Exposed aromatic rings, aliphatic patches, amides and charges of both signs lie side by side at this site on ADP-ribosylation/crystallin J1 from Eubacteriales. A binder, here a nanobody, must cover the greasy surfaces without burying polar groups that lack a partner. All structures and binding effects below are computed, and only experiment could confirm them.

The target, possibly one domain of the protein: MILYRPVGTKELELIKQSEYTKYPARLPEQPIFYPVLNEKYATEIAVWNAKYNDDHKGYVTKFEIDDEYFQHFDIHTVGASYQQEIWVLAQAMEKMHQHMIGKIQVICEIYVNNSVSIF

The starting nanobody: EVQLQASGGGLVQAGGSLRLSCAASGRTFFLGYMAWFRQAPGKEREFVTAISVRFGLTSYTDSVKGRFTISRDNAKNTVYLEMNSLKPEDTAVYYCATLMNMDSTRFRDREAYDYWGQGTQVTVSS

The predicted pose of the binder on its target:
């Protein structure tokens, strides 16, 4: 199963330090990692977050997990039919990484110019 | 891009209850957090409570735990603050605010919030 995760520059640096094998651990107060099932949806989040990030940058990342492991997750549709995500608890992150096929890929880099509206 | 309308403030006696509301309008789908802050006279604006818009996860400052409850009506993009067992120390202007970045960890930090309501006065008499 192919999944997408929008990340900021600090998250990307941690991914690079892992040699593209791991997403950063979750903070205790933010215990949910929520990769999305659709690249369009991931790009929307990355553009939104980049608008409000200090450096106005965002990245879309892509990773794969085996289909049997994926079937243990509930799919959350949070808006339109393509706006689907899964919720991975902080304590499940190590297991998720063990079920990854290959490495994390950066598929898009986003920069939002403050002088130009993105509407 | 987001407008916030806070309401429900007033004068109440110690031990009483009050319910605040904050309606958000504009581009609200990707909001990270909605929060309440308060500012007492001569003090800095301080964190009271926040709710994550996507996950419904709540956080409270210690002085209000067990007395205050934040909730959200997803259909109306409105957050509520139920304030029970009110004390004179709760007297302040209460502000609602939005943290727009969905992935921010700074939900207790007033400087991380992007849009602010005008505030509503809560006065608790002894």
């Amino acid at each position: 199963m192919i999944l997408y995760r929008p990340v900021g520059t600090k998250e990307l640096e941690l991914i690079k330090q892992s040699e593209y094998t791991k997403y950063p651990a979750r903070l205790p107060e933010q215990p949910i990692f929520y990769p999305v099932l659709n690249e369009k949806y991931a790009t929307e989040i990355a553009v939104w977050n980049a608008k409000y990030n200090d450096d106005h940058k965002g990245y879309v990342t892509k990773f794969e997990i085996d289909d049997e492991y994926f079937q243990h997750f509930d799919i959350h549709t949070v808006g339109a039919s393509y706006q689907q995500e899964i919720w991975v608890l902080a304590q499940a992150m190590e297991k998720m990484h063990q079920h990854m096929i290959g490495k994390i890929q950066v598929i898009c880099e986003i920069y939002v110019n403050n002088s130009v509206s993105i509407f | 891009e987001v407008q916030l309308q806070a309401s429900g403030g007033g004068l109440v006696q110690a031990g009483g209850s009050l319910r605040l509301s904050c309606a958000a309008s504009g581009r609200t789908f990707f909001l990270g957090y909605m929060a309440w802050f308060r500012q007492a006279p001569g003090k800095e604006r301080e964190f009271v409570t926040a709710i994550s818009v996507r996950f419904g996860l709540t956080s409270y400052t210690d002085s209000v735990k067990g007395r205050f409850t934040i909730s959200r009506d997803n259909a109306k993009n409105t957050v509520y603050l139920e304030m029970n067992s009110l004390k004179p120390e709760d007297t302040a202007v209460y502000y609602c605010a939005t943290l727009m970045n969905m992935d921010s960890t700074r939900f207790r930090d007033r400087e991380a919030y992007d849009y602010w309501g005008q505030g509503t006065q809560v006065t608790v008499s002894s």

Residues are numbered sequentially along each chain, not by an antibody scheme. Every substitution is made in the binder, on the parent sequence, meaning the best design so far.

## Trial 1: Position 102

M102S shortens a CDR3 methionine that packs against target Tyr34 and Ile45 and makes a backbone hydrogen bond to target Asn49. The variant shows a large loss in predicted affinity. Serine hydrogen-bonds to Tyr34 but gives up the packing, and binder Asp103 also loses its hold on that tyrosine. In this setting, the new polar bonds apparently cannot compensate.

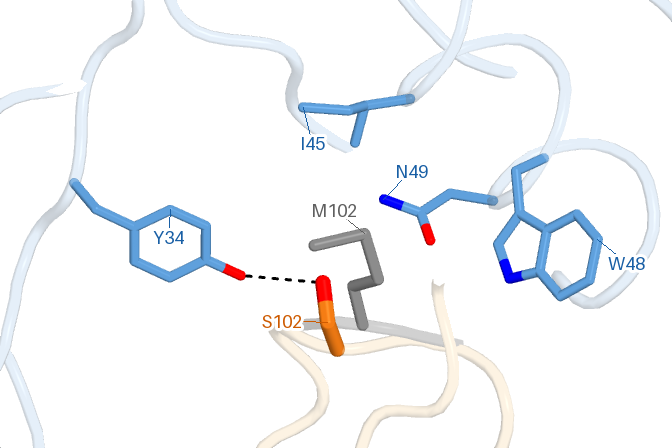
M102S beside target Tyr34, Ile45, Trp48 and Asn49, with the old side chain gray, the new one orange and target residues blue. The close-ups each come from a single predicted structure, whose polar contacts are dashed; the text goes by what most predictions agree on, which may be fewer bonds.

## Trial 2: Positions 54, 104, 107 and 115

R54I removes a CDR2 arginine that forms a salt bridge with target Glu85 and touches Tyr41 and Val78. S104L, F107R and Y115V alter CDR3 contacts with target Gln30, Glu29 and Tyr52, respectively. For binding, the set is predicted to be strongly detrimental. No reliable complex emerges, so the lost salt bridge and aromatic rings are only suspects.

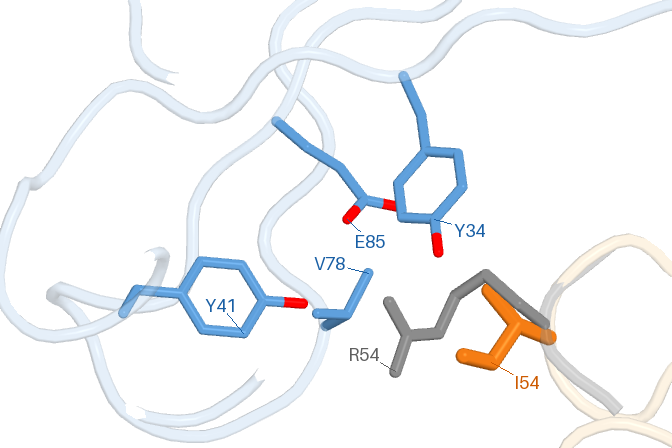
R54I, laid onto the parent's pose, near target Tyr34, Tyr41, Val78 and Glu85.

## Trial 3: Positions 100 to 103

M100Y, N101T, M102S and D103L rewrite a CDR3 stretch that lies against target Trp48, Tyr52, Asn49, Asn53, Tyr34 and Ile45 and pairs with target Arg5. The computed verdict is severe destabilization of binding. The model cannot place the variant with confidence, perhaps because so many neighboring interactions change at once.

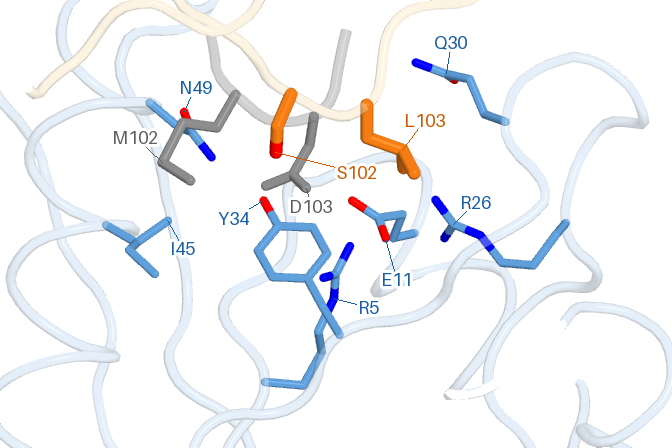
D103L and M102S, laid onto the parent's pose, near target Arg5, Tyr34, Ile45 and Asn49.

## Trial 4: Positions 33, 103, 105 and 108

Y33H replaces a CDR1 hydrogen-bond partner of target Gln30, and D103Y removes the aspartate bonded to target Arg5, Tyr34 and Asn49. T105V alters a contact with target Leu27 and Gln30, while R108W changes a residue with no steady partner. Together they are predicted to be highly unfavorable.

Binder His33 and Trp108 make no lasting contact, and Val105 packs as threonine did. Binder Tyr103 lies against target Arg5, Pro6, Tyr34 and Ile45 but cannot form a salt bridge, so lost polar pairing may contribute.

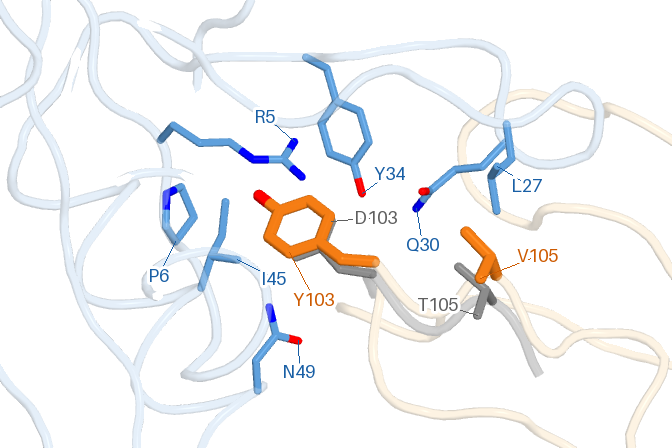
D103Y and T105V near target Arg5, Pro6, Leu27, Gln30 and Tyr34.

## Trial 5: Positions 31, 103, 105 and 114

L31F enlarges a CDR1 residue with no stable contact, and D103S removes the charge facing target Arg5. T105Y and D114E change residues resting on target Leu27 and Gln30, and on Tyr52, respectively. This binder is predicted to underperform the parent sequence.

Binder Phe31 reaches target Trp48, and positions 105 and 114 keep their partners, but Ser103 retains only the bond to target Asn49. The missing salt bridge is again a plausible, unisolated cause.

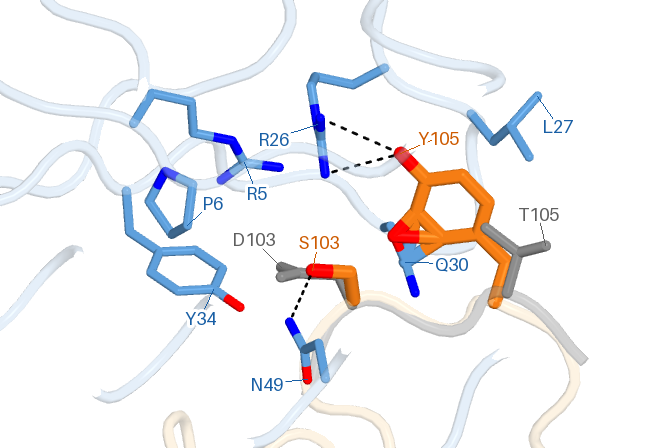
D103S and T105Y near target Arg5, Leu27, Gln30, Tyr34 and Asn49.

## Trial 6: Position 55

F55V shrinks a CDR2 ring nestled against target Ile32, Tyr34 and Trp87. The modelled binding outlook is strongly negative. Valine still touches Ile32 and Trp87 but misses Tyr34, and CDR1 loosens its grip on target Trp48. A short, branched side chain seems unable to span this aromatic patch.

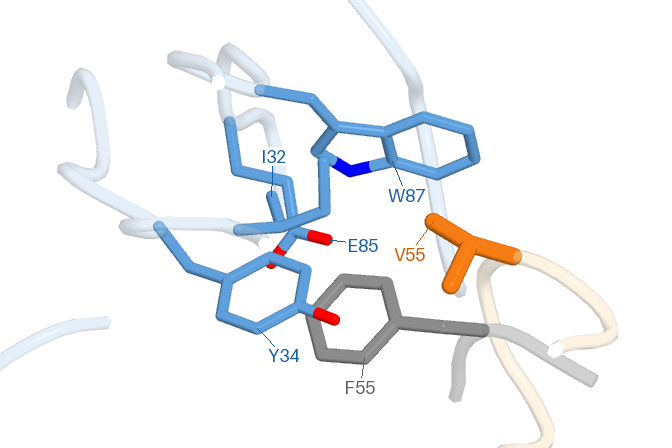
F55V beside target Ile32, Tyr34, Glu85 and Trp87.

## Trial 7: Position 31

L31W puts an indole in place of the CDR1 leucine that has no steady partner. The variant shows a gain in predicted affinity and becomes the parent sequence. The new ring packs against target Trp48, probably burying more nonpolar surface. Binder Arg27 also leaves Trp48 and the like-charged target Lys51, which may relieve repulsion.

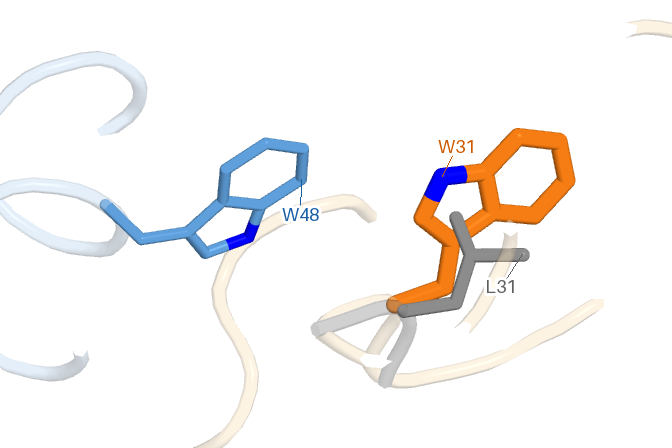
L31W beside target Trp48.

## Trial 8: Position 30

F30W enlarges a CDR1 residue that covers target Ile45 and Trp48 and bonds to Trp48 through its backbone. For binding, the substitution is predicted to be detrimental. Tryptophan keeps these contacts and adds target Tyr41 and Glu44, so the contacts do not explain the loss. Touching more residues need not mean fitting better.

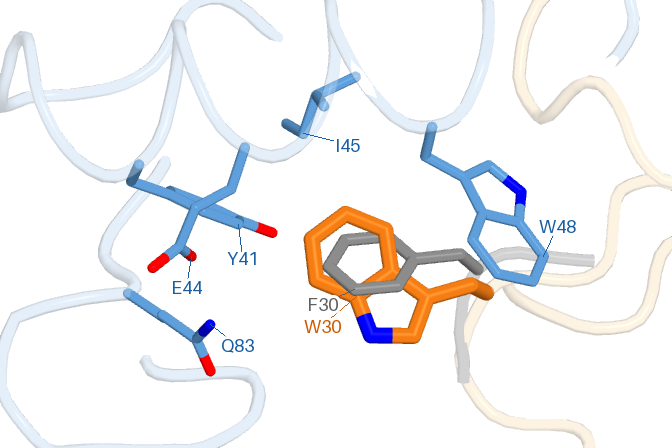
F30W beside target Tyr41, Glu44, Ile45 and Trp48.

## Trial 9: Positions 31, 102, 105 and 114

W31M replaces the indole on target Trp48, and M102S removes the methionine on target Tyr34 and Ile45. T105N alters the contact with target Leu27 and Gln30, and D114N neutralizes a residue on target Tyr52. The computed verdict is that binding is stabilized, and all four pass into the parent sequence.

Binder Met31 only grazes Trp48, Asn105 keeps Leu27, and Asn114 keeps Tyr52. Binder Ser102 now hydrogen-bonds to target Asn49 as well as Tyr34, while binder Asp103 gains a salt bridge to target Arg26. A better polar network may be responsible, but no single substitution earns the credit. Since M102S alone is strongly unfavorable in trial 1, its effect appears to depend on context.

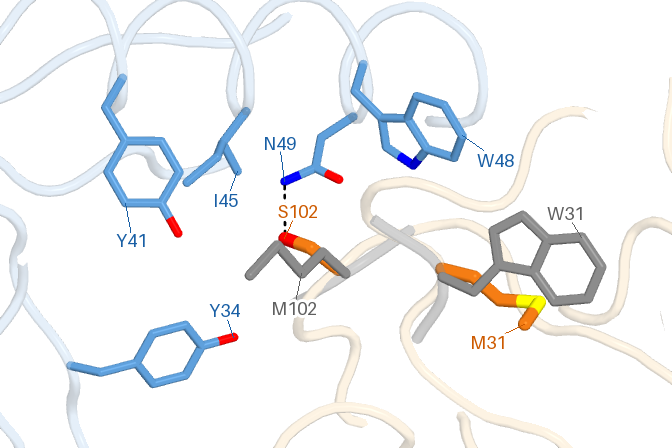
M102S and W31M near target Tyr34, Ile45, Trp48 and Asn49.

## Trial 10: Positions 55, 101, 102 and 104

F55S removes the ring on target Ile32, Tyr34 and Trp87. N101F, S102R and S104D replace small polar residues bonded to target Asn53, to Tyr34 and Asn49, and to Gln30, respectively. The combination is predicted to be very unfavorable. No dependable pose is found, though losing the ring echoes trial 6 and the bulkier residues may crowd CDR3.

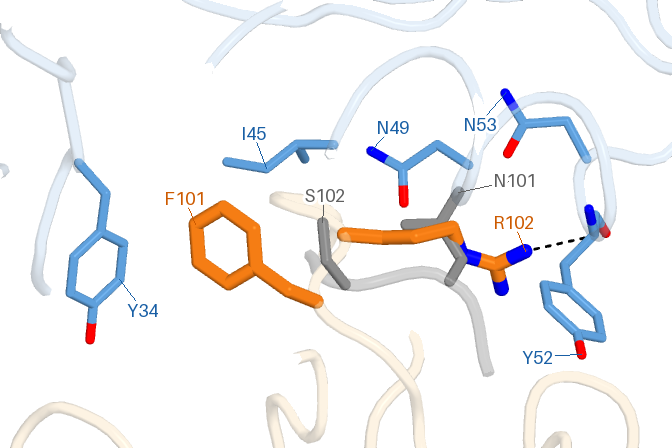
S102R and N101F near target Tyr34, Asn49, Tyr52 and Asn53.

## Trial 11: Positions 30, 101, 104 and 114

F30G deletes a side chain that now covers target Tyr41, Glu44, Ile45 and Trp48. N101D, S104N and N114D alter contacts with target Asn49 and Asn53, with Gln30, and with Tyr52. This binder is predicted to fall far short of the parent sequence. Its placement is uncertain, but uncovering the helix and adding two negative charges could both be costly.

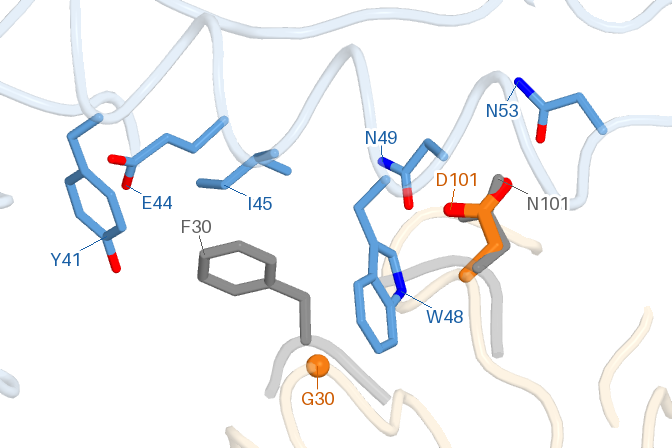
N101D and F30G, laid onto the parent's pose, near target Tyr41, Ile45, Trp48, Asn49 and Asn53.

## Trial 12: Position 115

Y115W enlarges the CDR3 ring that rests on target Tyr52. The modelled outlook for binding is much poorer. Tryptophan hardly meets Tyr52, and binder Asp103 and Phe107 lose packing on target Tyr34 and Gln30. The larger ring may fit badly and shift the loop.

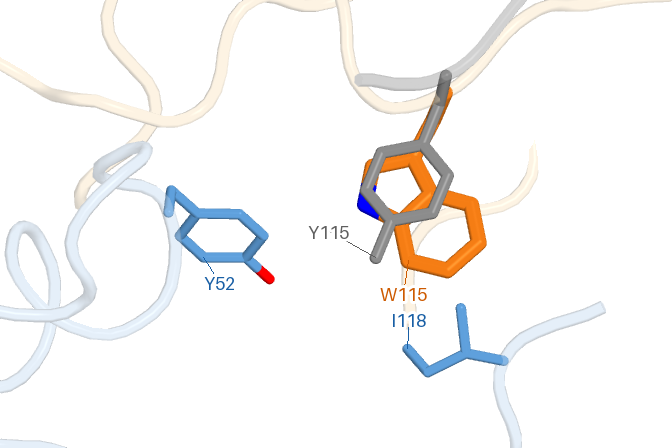
Y115W near target Tyr52 and Ile118.

## Trial 13: Positions 30, 106, 108 and 115

F30N makes the contact with the target helix polar, and Y115W again changes the partner of target Tyr52. R106T and R108G remove arginines that now form salt bridges with target Asp54 and Glu29. The variant shows a large loss in predicted affinity and has no trustworthy pose. Y115W is damaging alone, so the others' share is unknown.

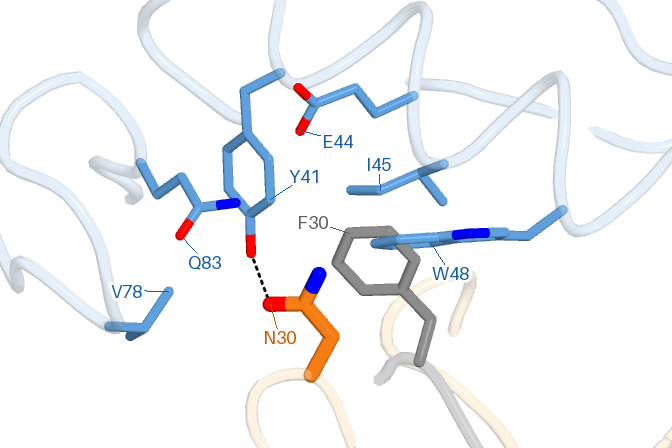
F30N near target Tyr41, Glu44, Ile45 and Trp48.

## Trial 14: Position 57

L57W enlarges a CDR2 leucine that touches only target Pro31. For binding, it is predicted to be beneficial, and it joins the parent sequence. The indole spreads across target Gln30, Pro31 and Ile32, although binder Phe55 gives up Ile32. Flat aromatic rings pack well against proline, which may explain why this loop welcomes extra bulk.

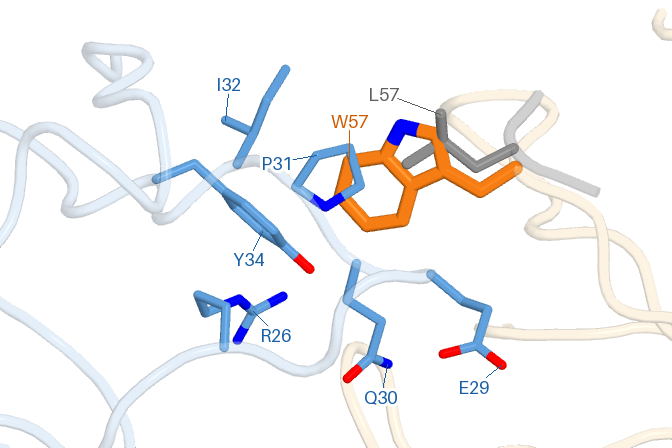
L57W beside target Gln30, Pro31 and Ile32.

## Trial 15: Positions 33, 100, 102 and 104

Y33R and S104D change two hydrogen-bond partners of target Gln30. M100I replaces a residue lying on target Trp48 and Tyr52, and S102R one bonded to target Asn49. The computed verdict is strong destabilization of binding.

Binder Arg33 bonds to the backbone of target Glu29, and Arg102 reaches target Tyr34 and Glu85. However, the bonds to Asn49 from position 102 and to Trp48 from position 100 vanish, and binder Asp104 scarcely reaches Gln30. A new salt bridge apparently cannot repay the disrupted network.

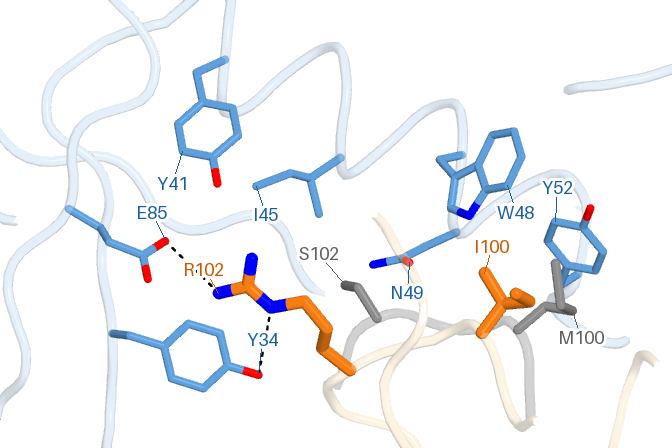
S102R and M100I near target Tyr34, Trp48, Asn49, Tyr52 and Glu85.

## Trial 16: Position 30

F30L puts an aliphatic side chain in place of the ring on target Tyr41, Glu44, Ile45 and Trp48. It is predicted to be about neutral for binding, and the parent sequence keeps phenylalanine. Leucine touches only Ile45 and Trp48, suggesting that these two supply most of the useful packing.

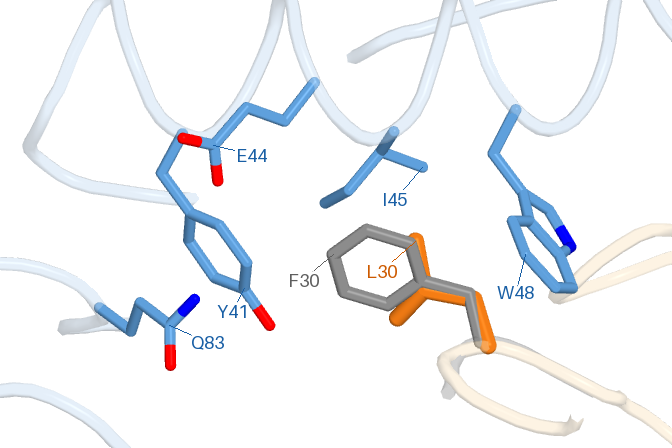
F30L beside target Tyr41, Glu44, Ile45 and Trp48.

## Trial 17: Position 108

R108D reverses the CDR3 charge paired with target Glu29. This binder is predicted to underperform the parent sequence by a wide margin. Aspartate finds no steady partner, and binder Tyr33 loses its bond to target Gln30. Replacing attraction with possible repulsion is the likely cause.

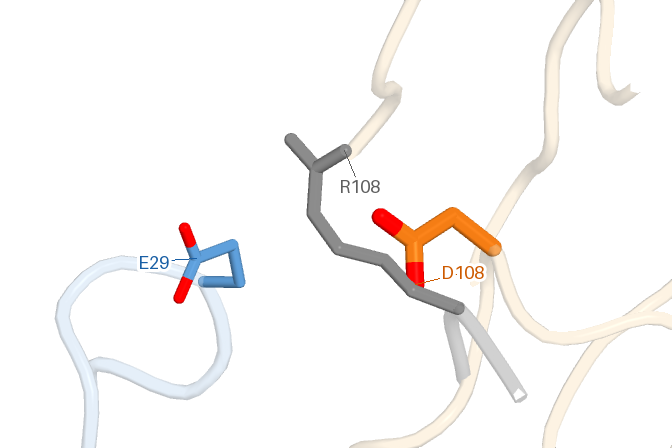
R108D near target Glu29.

## Trial 18: Position 29

F29I replaces a CDR1 ring that now leans on target Trp48. The predicted binding outlook is essentially unchanged, and the substitution is not carried forward. Isoleucine keeps the contact, so a nonpolar side chain seems sufficient without aromaticity.

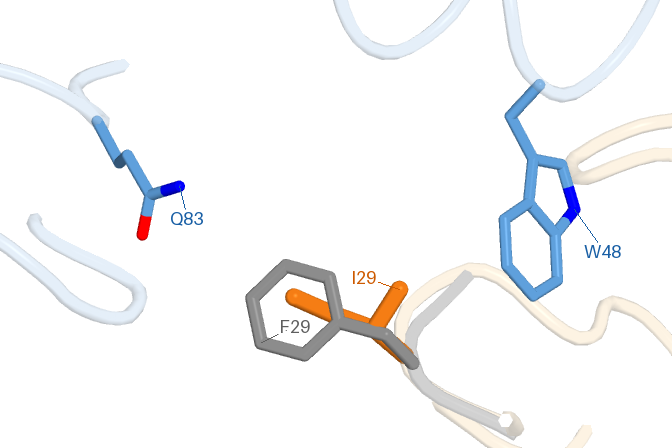
F29I near target Trp48 and Gln83.

## The resulting design

The best design is the one from trial 14, which differs from the start by L31M, L57W, M102S, T105N and D114N. It is predicted to bind far better than the starting nanobody, with a confidently modelled interface.

Its sequence: EVQLQASGGGLVQAGGSLRLSCAASGRTFFMGYMAWFRQAPGKEREFVTAISVRFGWTSYTDSVKGRFTISRDNAKNTVYLEMNSLKPEDTAVYYCATLMNSDSNRFRDREAYNYWGQGTQVTVSS

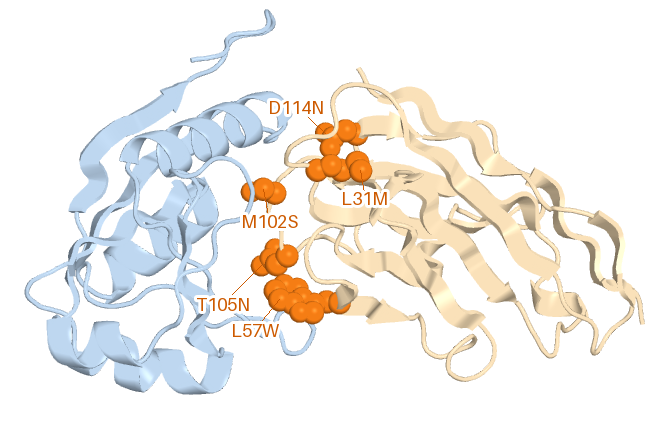
The whole final complex, with the target pale blue, the binder pale orange and the side chains that differ from the start as orange spheres.

## What the target asks of a binder

The predictions favor nonpolar cover fitted to each patch. In CDR2, that means phenylalanine at 55 against target Tyr34 and Trp87, and tryptophan at 57 over target Pro31. Around target Ile45 and Trp48, binder position 30 accepts phenylalanine or leucine, and 29 accepts phenylalanine or isoleucine. Binder Met100 spans target Trp48 and Tyr52, and tyrosine at 115 suits Tyr52.

They also favor keeping the polar network. Binder Asn101 and Ser102 engage target Asn53 and Asn49, though serine is favored only alongside its companion substitutions, and binder Tyr33 and Ser104 bond to target Gln30. Binder Asp103 pairs with target Arg5 and Arg26, while binder Arg54, Arg106 and Arg108 meet target Glu85, Asp54 and Glu29. Of these charges, only 108 is tested alone.

The predictions argue against shrinking position 55, placing tryptophan at 30 or 115, making 108 acidic, or rewriting much of the stretch from 100 to 104 at once.